Interviewer: A loop glycine, with no side chain to cover its backbone, marks this site on the bacterial enamine deaminase RidA.

The target sequence is: MADVPGQQTPSYPFSRAMRAGDFVYISGQIGVKADGKLADGFDAQSRQTMDNIVAALKEQGLTTADVVKCTVMIGDMAKWPEFNTIYRSYFKEGQFPARSAFGANGLALGAALEVDCIAYAPLKGKAK

The starting minibinder, 66 residues long, is: SPRYVRLYAAALDLYPKGGREAVAELKEAAREADDAGDEDFARRVLYRLARVYDDVEAMEELERRS

Backbone model:
């Protein structure tokens, strides 16, 4: 369940990010704003969700350039094209990660969508 | 926080746009990290220059340090 940055939150049984070797796993993010409330509407939640992914990556010294895989869960798959338009703006053309996207029912806090990502961030600084 | 850490963070905020400015900030961050003796941070900055921005000089420098 995604946390809201800068908000007082209960201790949940998952980490915001977890490193395993050269990979960093970002916990699922939903479209909650800094005030703890969901953004209003699918497009606003899509942008907020991706902004929250970017924020989590930045805490690890990373950007979306480091992302190799994302999983996208959408409550209403008819919105998939609208999500894609927003999602692509967070990546440089030619640097899209692998992705799974599917319909999900009952996302946390009634969110319209949720995204998690995995980044490749080798500790030794090796190029590819 | 040291200036080179702030330069690095600022460069991250420019992605995916602002490539020339981001490269300039990263090169300065790498130089300042080296001057401070922070070898691990300097390697991280060089890695980003090489991988994200295809900076040939950074790639060659990483190879020299390996």

How do they meet?

Designer: Every structure and outcome here is a computed prediction, and none comes from an experiment. That glycine is target Gly61, which lies against the binder's first helix along with Lys58, Leu62 and Thr63. The following binder loop reaches target Phe91 and Lys92, while the third helix faces Asp66 and the stretch around Pro122.

Interviewer: The first step is Y47L. Binder Tyr47, in the third helix, rests against target Pro122, Gly125 and Lys126. What happens?

Designer: Predicted affinity decreases, and the variant has no reliable placement on the target. Leucine is hydrophobic, but it may be a poor substitute for a flat ring lying against proline.

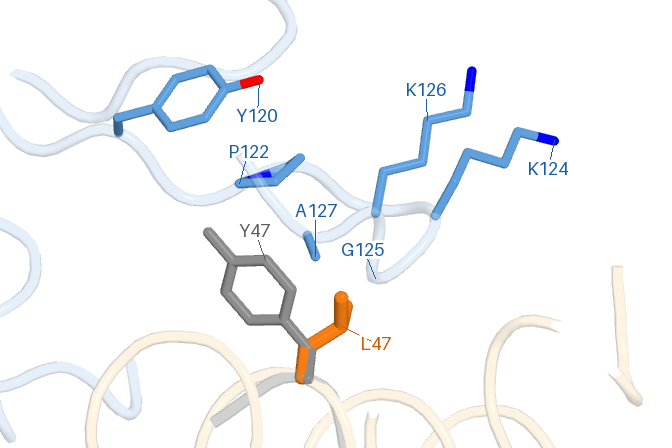
Y47L laid onto the earlier pose near target Pro122, Gly125 and Lys126, with the old side chain gray, the new one orange and target residues blue. Throughout, dashed lines are the polar contacts of just the one model drawn; the text counts only contacts that most of the models share.

Interviewer: What about Y47A, at the same tyrosine beside target Pro122?

Designer: Computed binding goes down, again without a dependable pose. A methyl group probably cannot reach the surface that the ring covers. The starting design remains the running best.

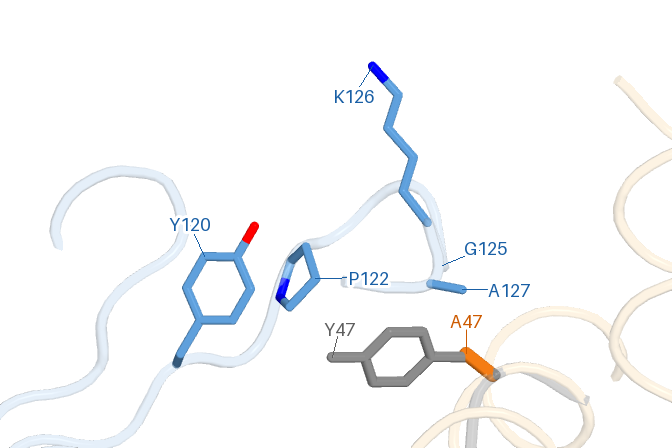
Y47A laid onto the earlier pose near target Pro122, Gly125 and Lys126.

Interviewer: G19D changes a glycine in the binder's second helix that has no steady contact with the target. How does it fare?

Designer: Predicted affinity increases greatly, and G19D is carried forward. Asp19 forms a salt bridge with target Lys92. The likely benefit is a negative partner for a lysine already at the interface, added without removing any side chain.

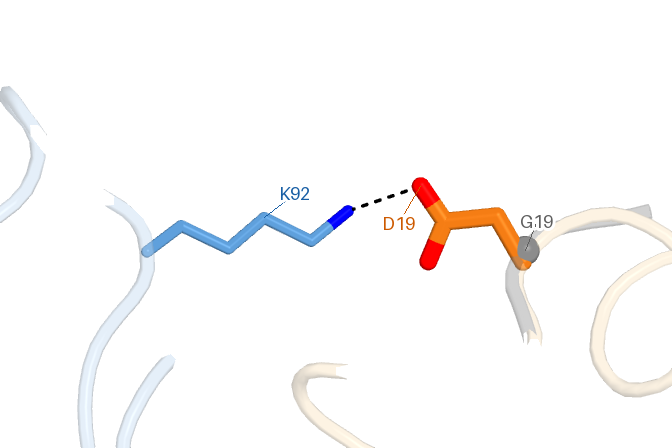
G19D with target Lys92.

Interviewer: Binder Asp13, in the first helix, lies against target Lys58 and forms a salt bridge with it. What does D13E do?

Designer: Predicted binding is sharply reduced. Glu13 keeps both interactions with the lysine, while binder Pro16 loses contact with target Phe91. The extra methylene may disturb the fit, though the contacts hardly explain so large a drop.

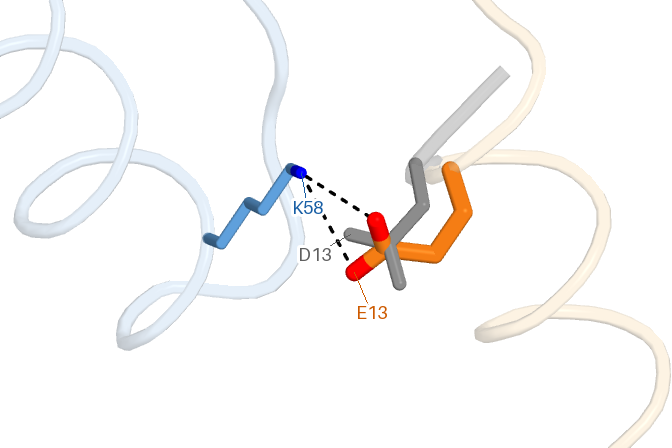
D13E with target Lys58.

Interviewer: R43E reverses a charge in the third helix, where binder Arg43 only grazes target Leu123 and Lys124. What follows?

Designer: It is expected to hurt. Glu43 brushes target Lys124 and Gly125 without forming a salt bridge. Binder Tyr15 gains a hydrogen bond to the backbone of target Lys92, but binder Arg48 loses its bond to target Gly61, and binder Arg51 leaves target Tyr120. Those losses may outweigh the gain.

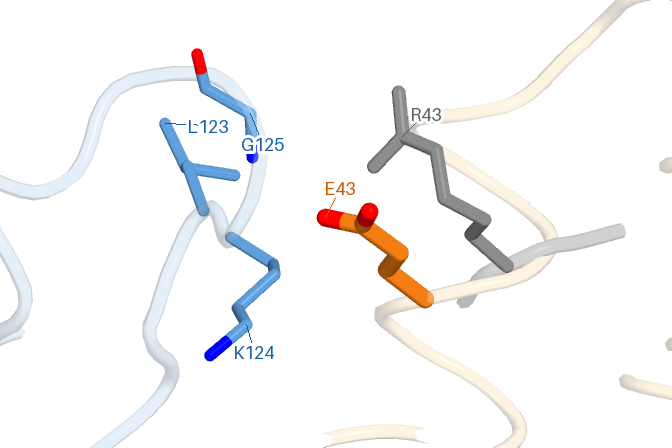
R43E with target Leu123, Lys124 and Gly125.

Interviewer: Binder Tyr8, in the first helix, covers target Gly61 and hydrogen bonds to its backbone. How does Y8N compare?

Designer: Computed binding goes down steeply, and no clear pose emerges. Asparagine can form hydrogen bonds too, but it probably lacks the reach and the broad face that let tyrosine lie over a glycine.

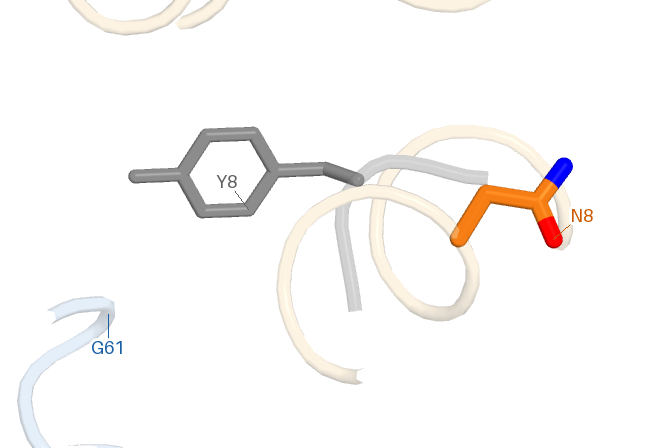
Y8N laid onto the earlier pose beside target Gly61.

Interviewer: In the running best, Arg51 of the third helix leans on target Tyr120. What comes of R51V?

Designer: Predicted affinity decreases greatly, leaving the binder's position uncertain. Arginine can lay its long chain and flat charged tip against an aromatic ring, whereas valine is probably too short.

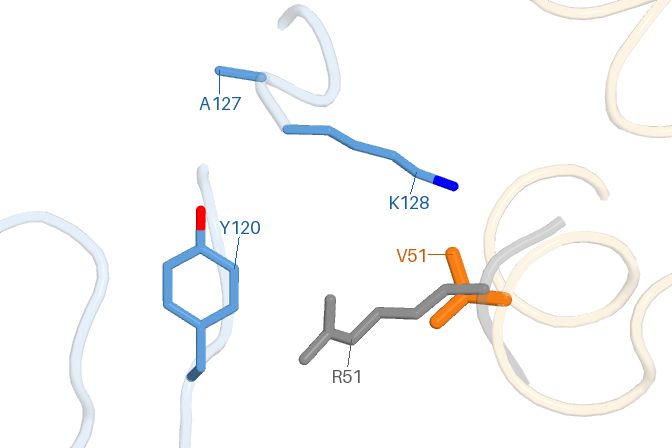
R51V with target Tyr120, Ala127 and Lys128.

Interviewer: On that helix, binder Arg48 forms a salt bridge with target Asp66 and a hydrogen bond to the Gly61 backbone. And R48N?

Designer: That mutation is expected to hurt badly, and it yields no trustworthy pose. Short, neutral asparagine gives up the charge pairing and presumably cannot span those target residues.

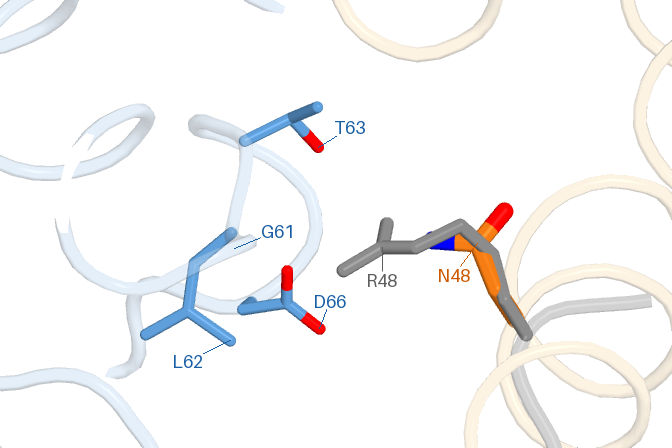
R48N with target Gly61, Leu62, Thr63 and Asp66.

Interviewer: L12V alters the first helix, where binder Leu12 nestles against target Gly61 and Thr63. What is the result?

Designer: Predicted binding is greatly reduced, with no settled arrangement of the complex. Valine is shorter and less favorable in a helix, so it may fail to fill the space against this loop.

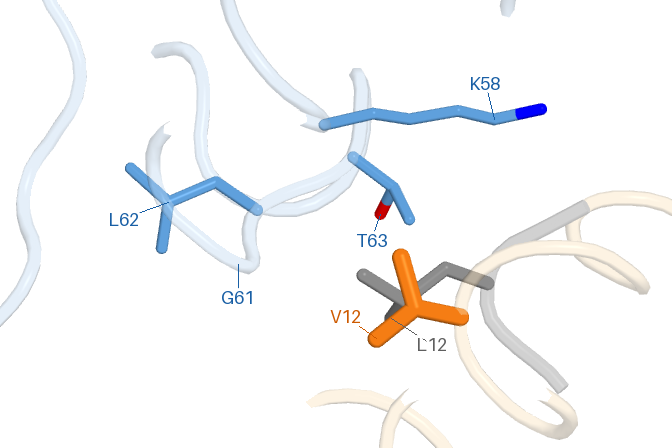
L12V with target Lys58, Gly61, Leu62 and Thr63.

Interviewer: Nearby, binder Ala9 makes only glancing contact with target Lys58. What does A9Y bring?

Designer: Computed binding goes up, so A9Y joins G19D in the running best. Tyr9 lies against target Lys58 and Gly61. Its ring probably covers the hydrocarbon part of the lysine and loop surface beyond alanine's reach.

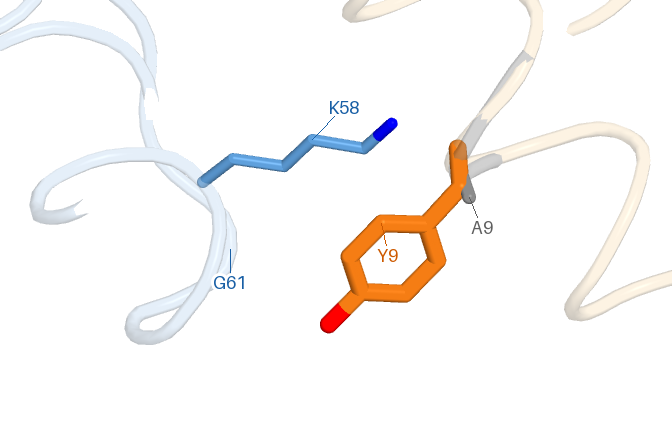
A9Y with target Lys58 and Gly61.

Interviewer: Binder Arg43 now skims target Lys124 and Gly125. How does R43W turn out?

Designer: Predicted affinity increases, and R43W is kept as well. Trp43 settles against target Pro122, Leu123, Lys124 and Ala127. This stretch offers plenty of nonpolar surface, which a broad indole ring seems to use better than arginine or glutamate does.

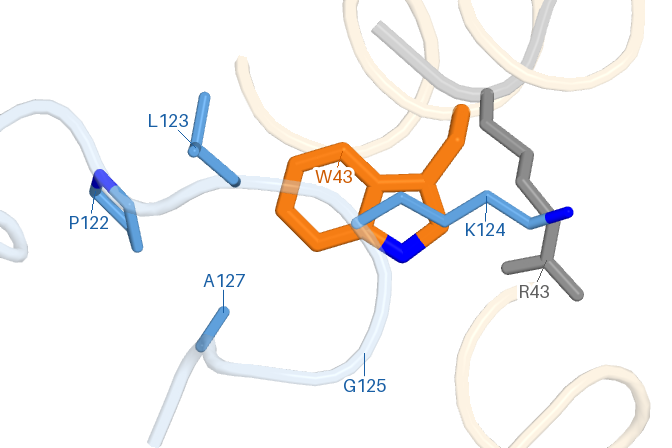
R43W with target Pro122, Leu123, Lys124 and Ala127.

Interviewer: The next step is L12K, with binder Leu12 currently touching target Gly61, Leu62 and Thr63. What happens?

Designer: Computed binding goes down a long way. Lys12 hydrogen bonds to the target's Gly61 backbone and touches Thr63, but the pose shifts. Binder Tyr8 loses its hold on target Gly61, and binder Tyr9 parts from target Lys58. The new bond apparently cannot repay the disruption of its neighbors.

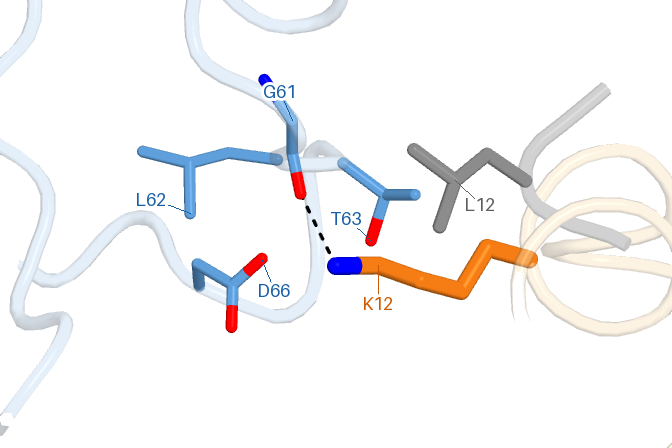
L12K with target Gly61, Leu62, Thr63 and Asp66.

Interviewer: W43F exchanges one aromatic residue for another where binder Trp43 meets target Pro122, Leu123, Lys124 and Ala127. How do they compare?

Designer: With phenylalanine, predicted binding is reduced. It retains target Leu123 and Lys124 but misses Pro122 and Ala127, which suggests that the size of the ring matters.

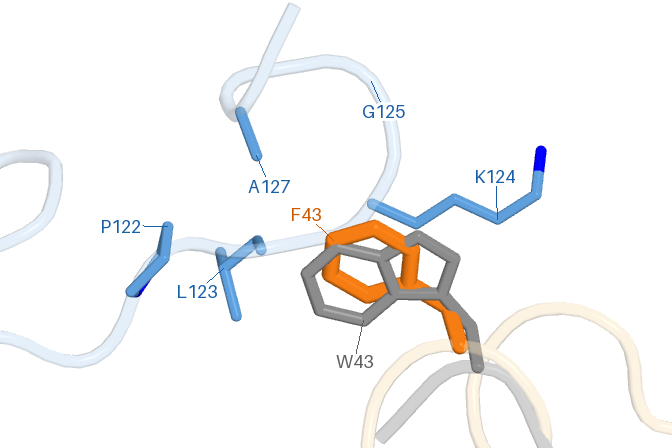
W43F with target Pro122, Leu123, Lys124 and Ala127.

Interviewer: Binder Tyr47 sits against target Pro122 in the running best. What about Y47M?

Designer: Predicted affinity decreases. Met47 still touches the proline, and binder Arg51 even gains contact with it, plus a hydrogen bond to the backbone of target Tyr120. The contacts do not explain the decline, although leucine, alanine and methionine together suggest a preference for tyrosine here.

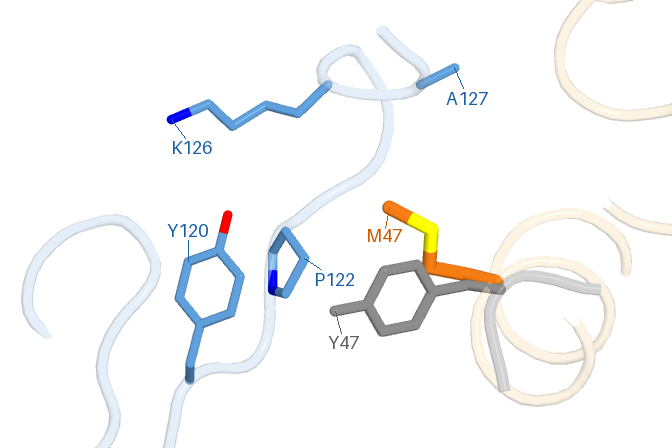
Y47M with target Tyr120 and Pro122.

Interviewer: And W43S, replacing the binder tryptophan that spans target Pro122, Leu123, Lys124 and Ala127?

Designer: Serine is expected to hurt, so tryptophan stays. Ser43 merely brushes target Gly125. A small polar side chain probably leaves the nonpolar patch uncovered.

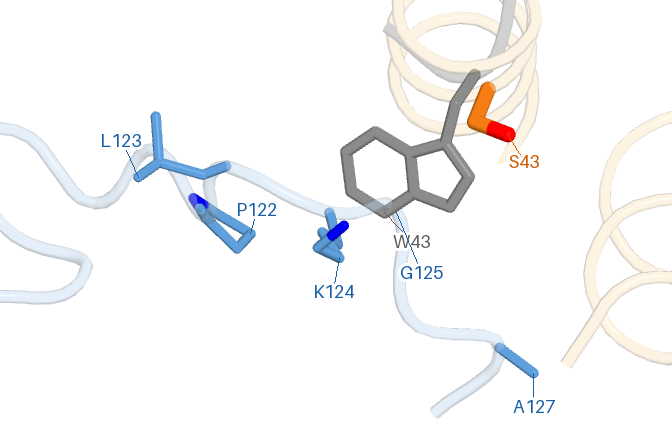
W43S with target Pro122, Leu123, Lys124, Gly125 and Ala127.

Interviewer: R48N now appears in a binder carrying Tyr9 and Trp43. Its Arg48 still links target Asp66 and the Gly61 backbone. What is the outcome here?

Designer: Computed binding goes down. Asn48 has no lasting target contact, though binder Arg51 gains a hydrogen bond to the backbone of target Ala65. The drop is milder than before, perhaps because the broader interface cushions this particular mutation.

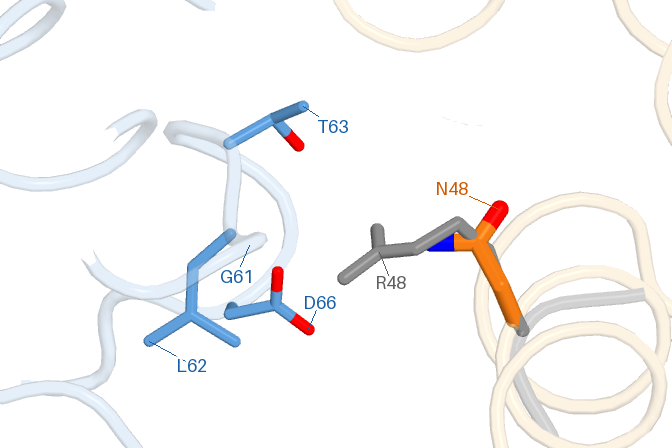
R48N with target Gly61, Leu62, Thr63 and Asp66.

Interviewer: R51I changes the binder arginine that rests on target Tyr120. How does that step go?

Designer: Predicted binding is strongly reduced. The binder adopts a different pose, with Ile51 touching target Thr63 and making a backbone hydrogen bond to target Lys58. Like valine, isoleucine branches close to the backbone and may be unable to support the original arrangement.

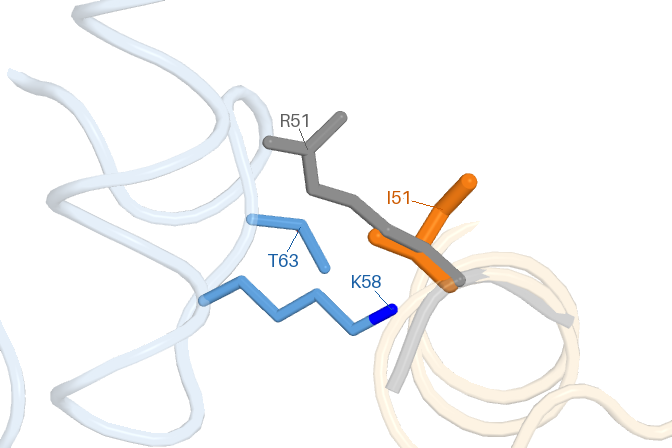
R51I with target Lys58 and Thr63, the old binder laid onto the new pose.

Interviewer: What does R48T do, given binder Arg48's bonds to target Asp66 and Gly61?

Designer: Predicted affinity decreases sharply. Thr48 makes no consistent contact with the target. Binder Arg44 takes up a salt bridge with target Asp66, so pairing that charge from elsewhere seems insufficient. Arg48's placement and its bond to the loop backbone probably matter too.

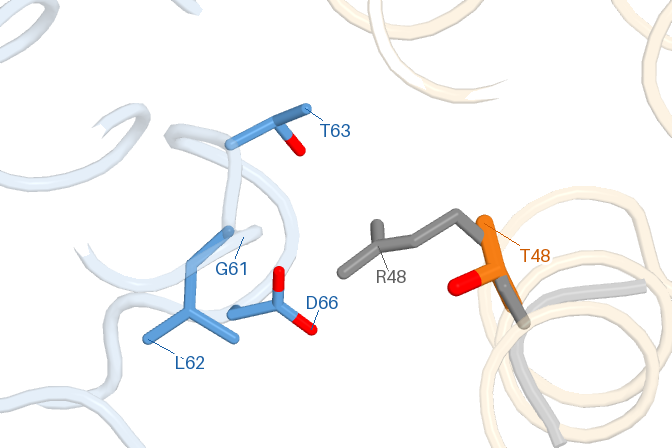
R48T with target Gly61, Leu62, Thr63 and Asp66.

Interviewer: Which design ranks best overall?

Designer: The one carrying G19D, A9Y and R43W. Its predicted binding is greatly improved over the start, and its interface is modelled with confidence.

Its sequence is: SPRYVRLYYAALDLYPKGDREAVAELKEAAREADDAGDEDFAWRVLYRLARVYDDVEAMEELERRS

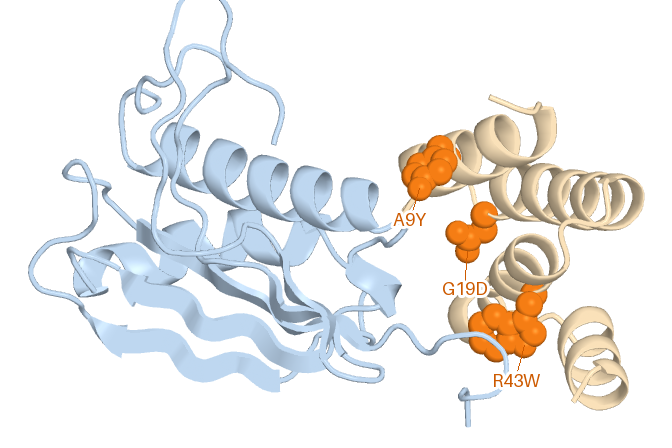
The whole final complex, with the target pale blue, the binder pale orange and the side chains that differ from the start as orange spheres.

Interviewer: So what does this target want from a binder?

Designer: The predictions favor close coverage of the target's Gly61 loop, using tyrosines at binder positions 8 and 9 and leucine at 12, with arginine at 48 linking that loop to target Asp66. They favor aspartates at binder positions 13 and 19, paired with target Lys58 and Lys92. Along the target stretch from Tyr120 to Ala127, they prefer large side chains with flat groups on the binder's third helix: tryptophan at 43, tyrosine at 47 and arginine at 51. Binder Tyr15, Pro16, Asp40 and Val52 also meet the target, but no mutation tests them.

The predictions disfavor smaller replacements for those large interface residues, valine or lysine at binder position 12, and glutamate at 13 or 43. Keeping the charge or the hydrophobic character alone appears insufficient, because the favored side chains also have the length and shape to meet their partners without disturbing the rest of the interface.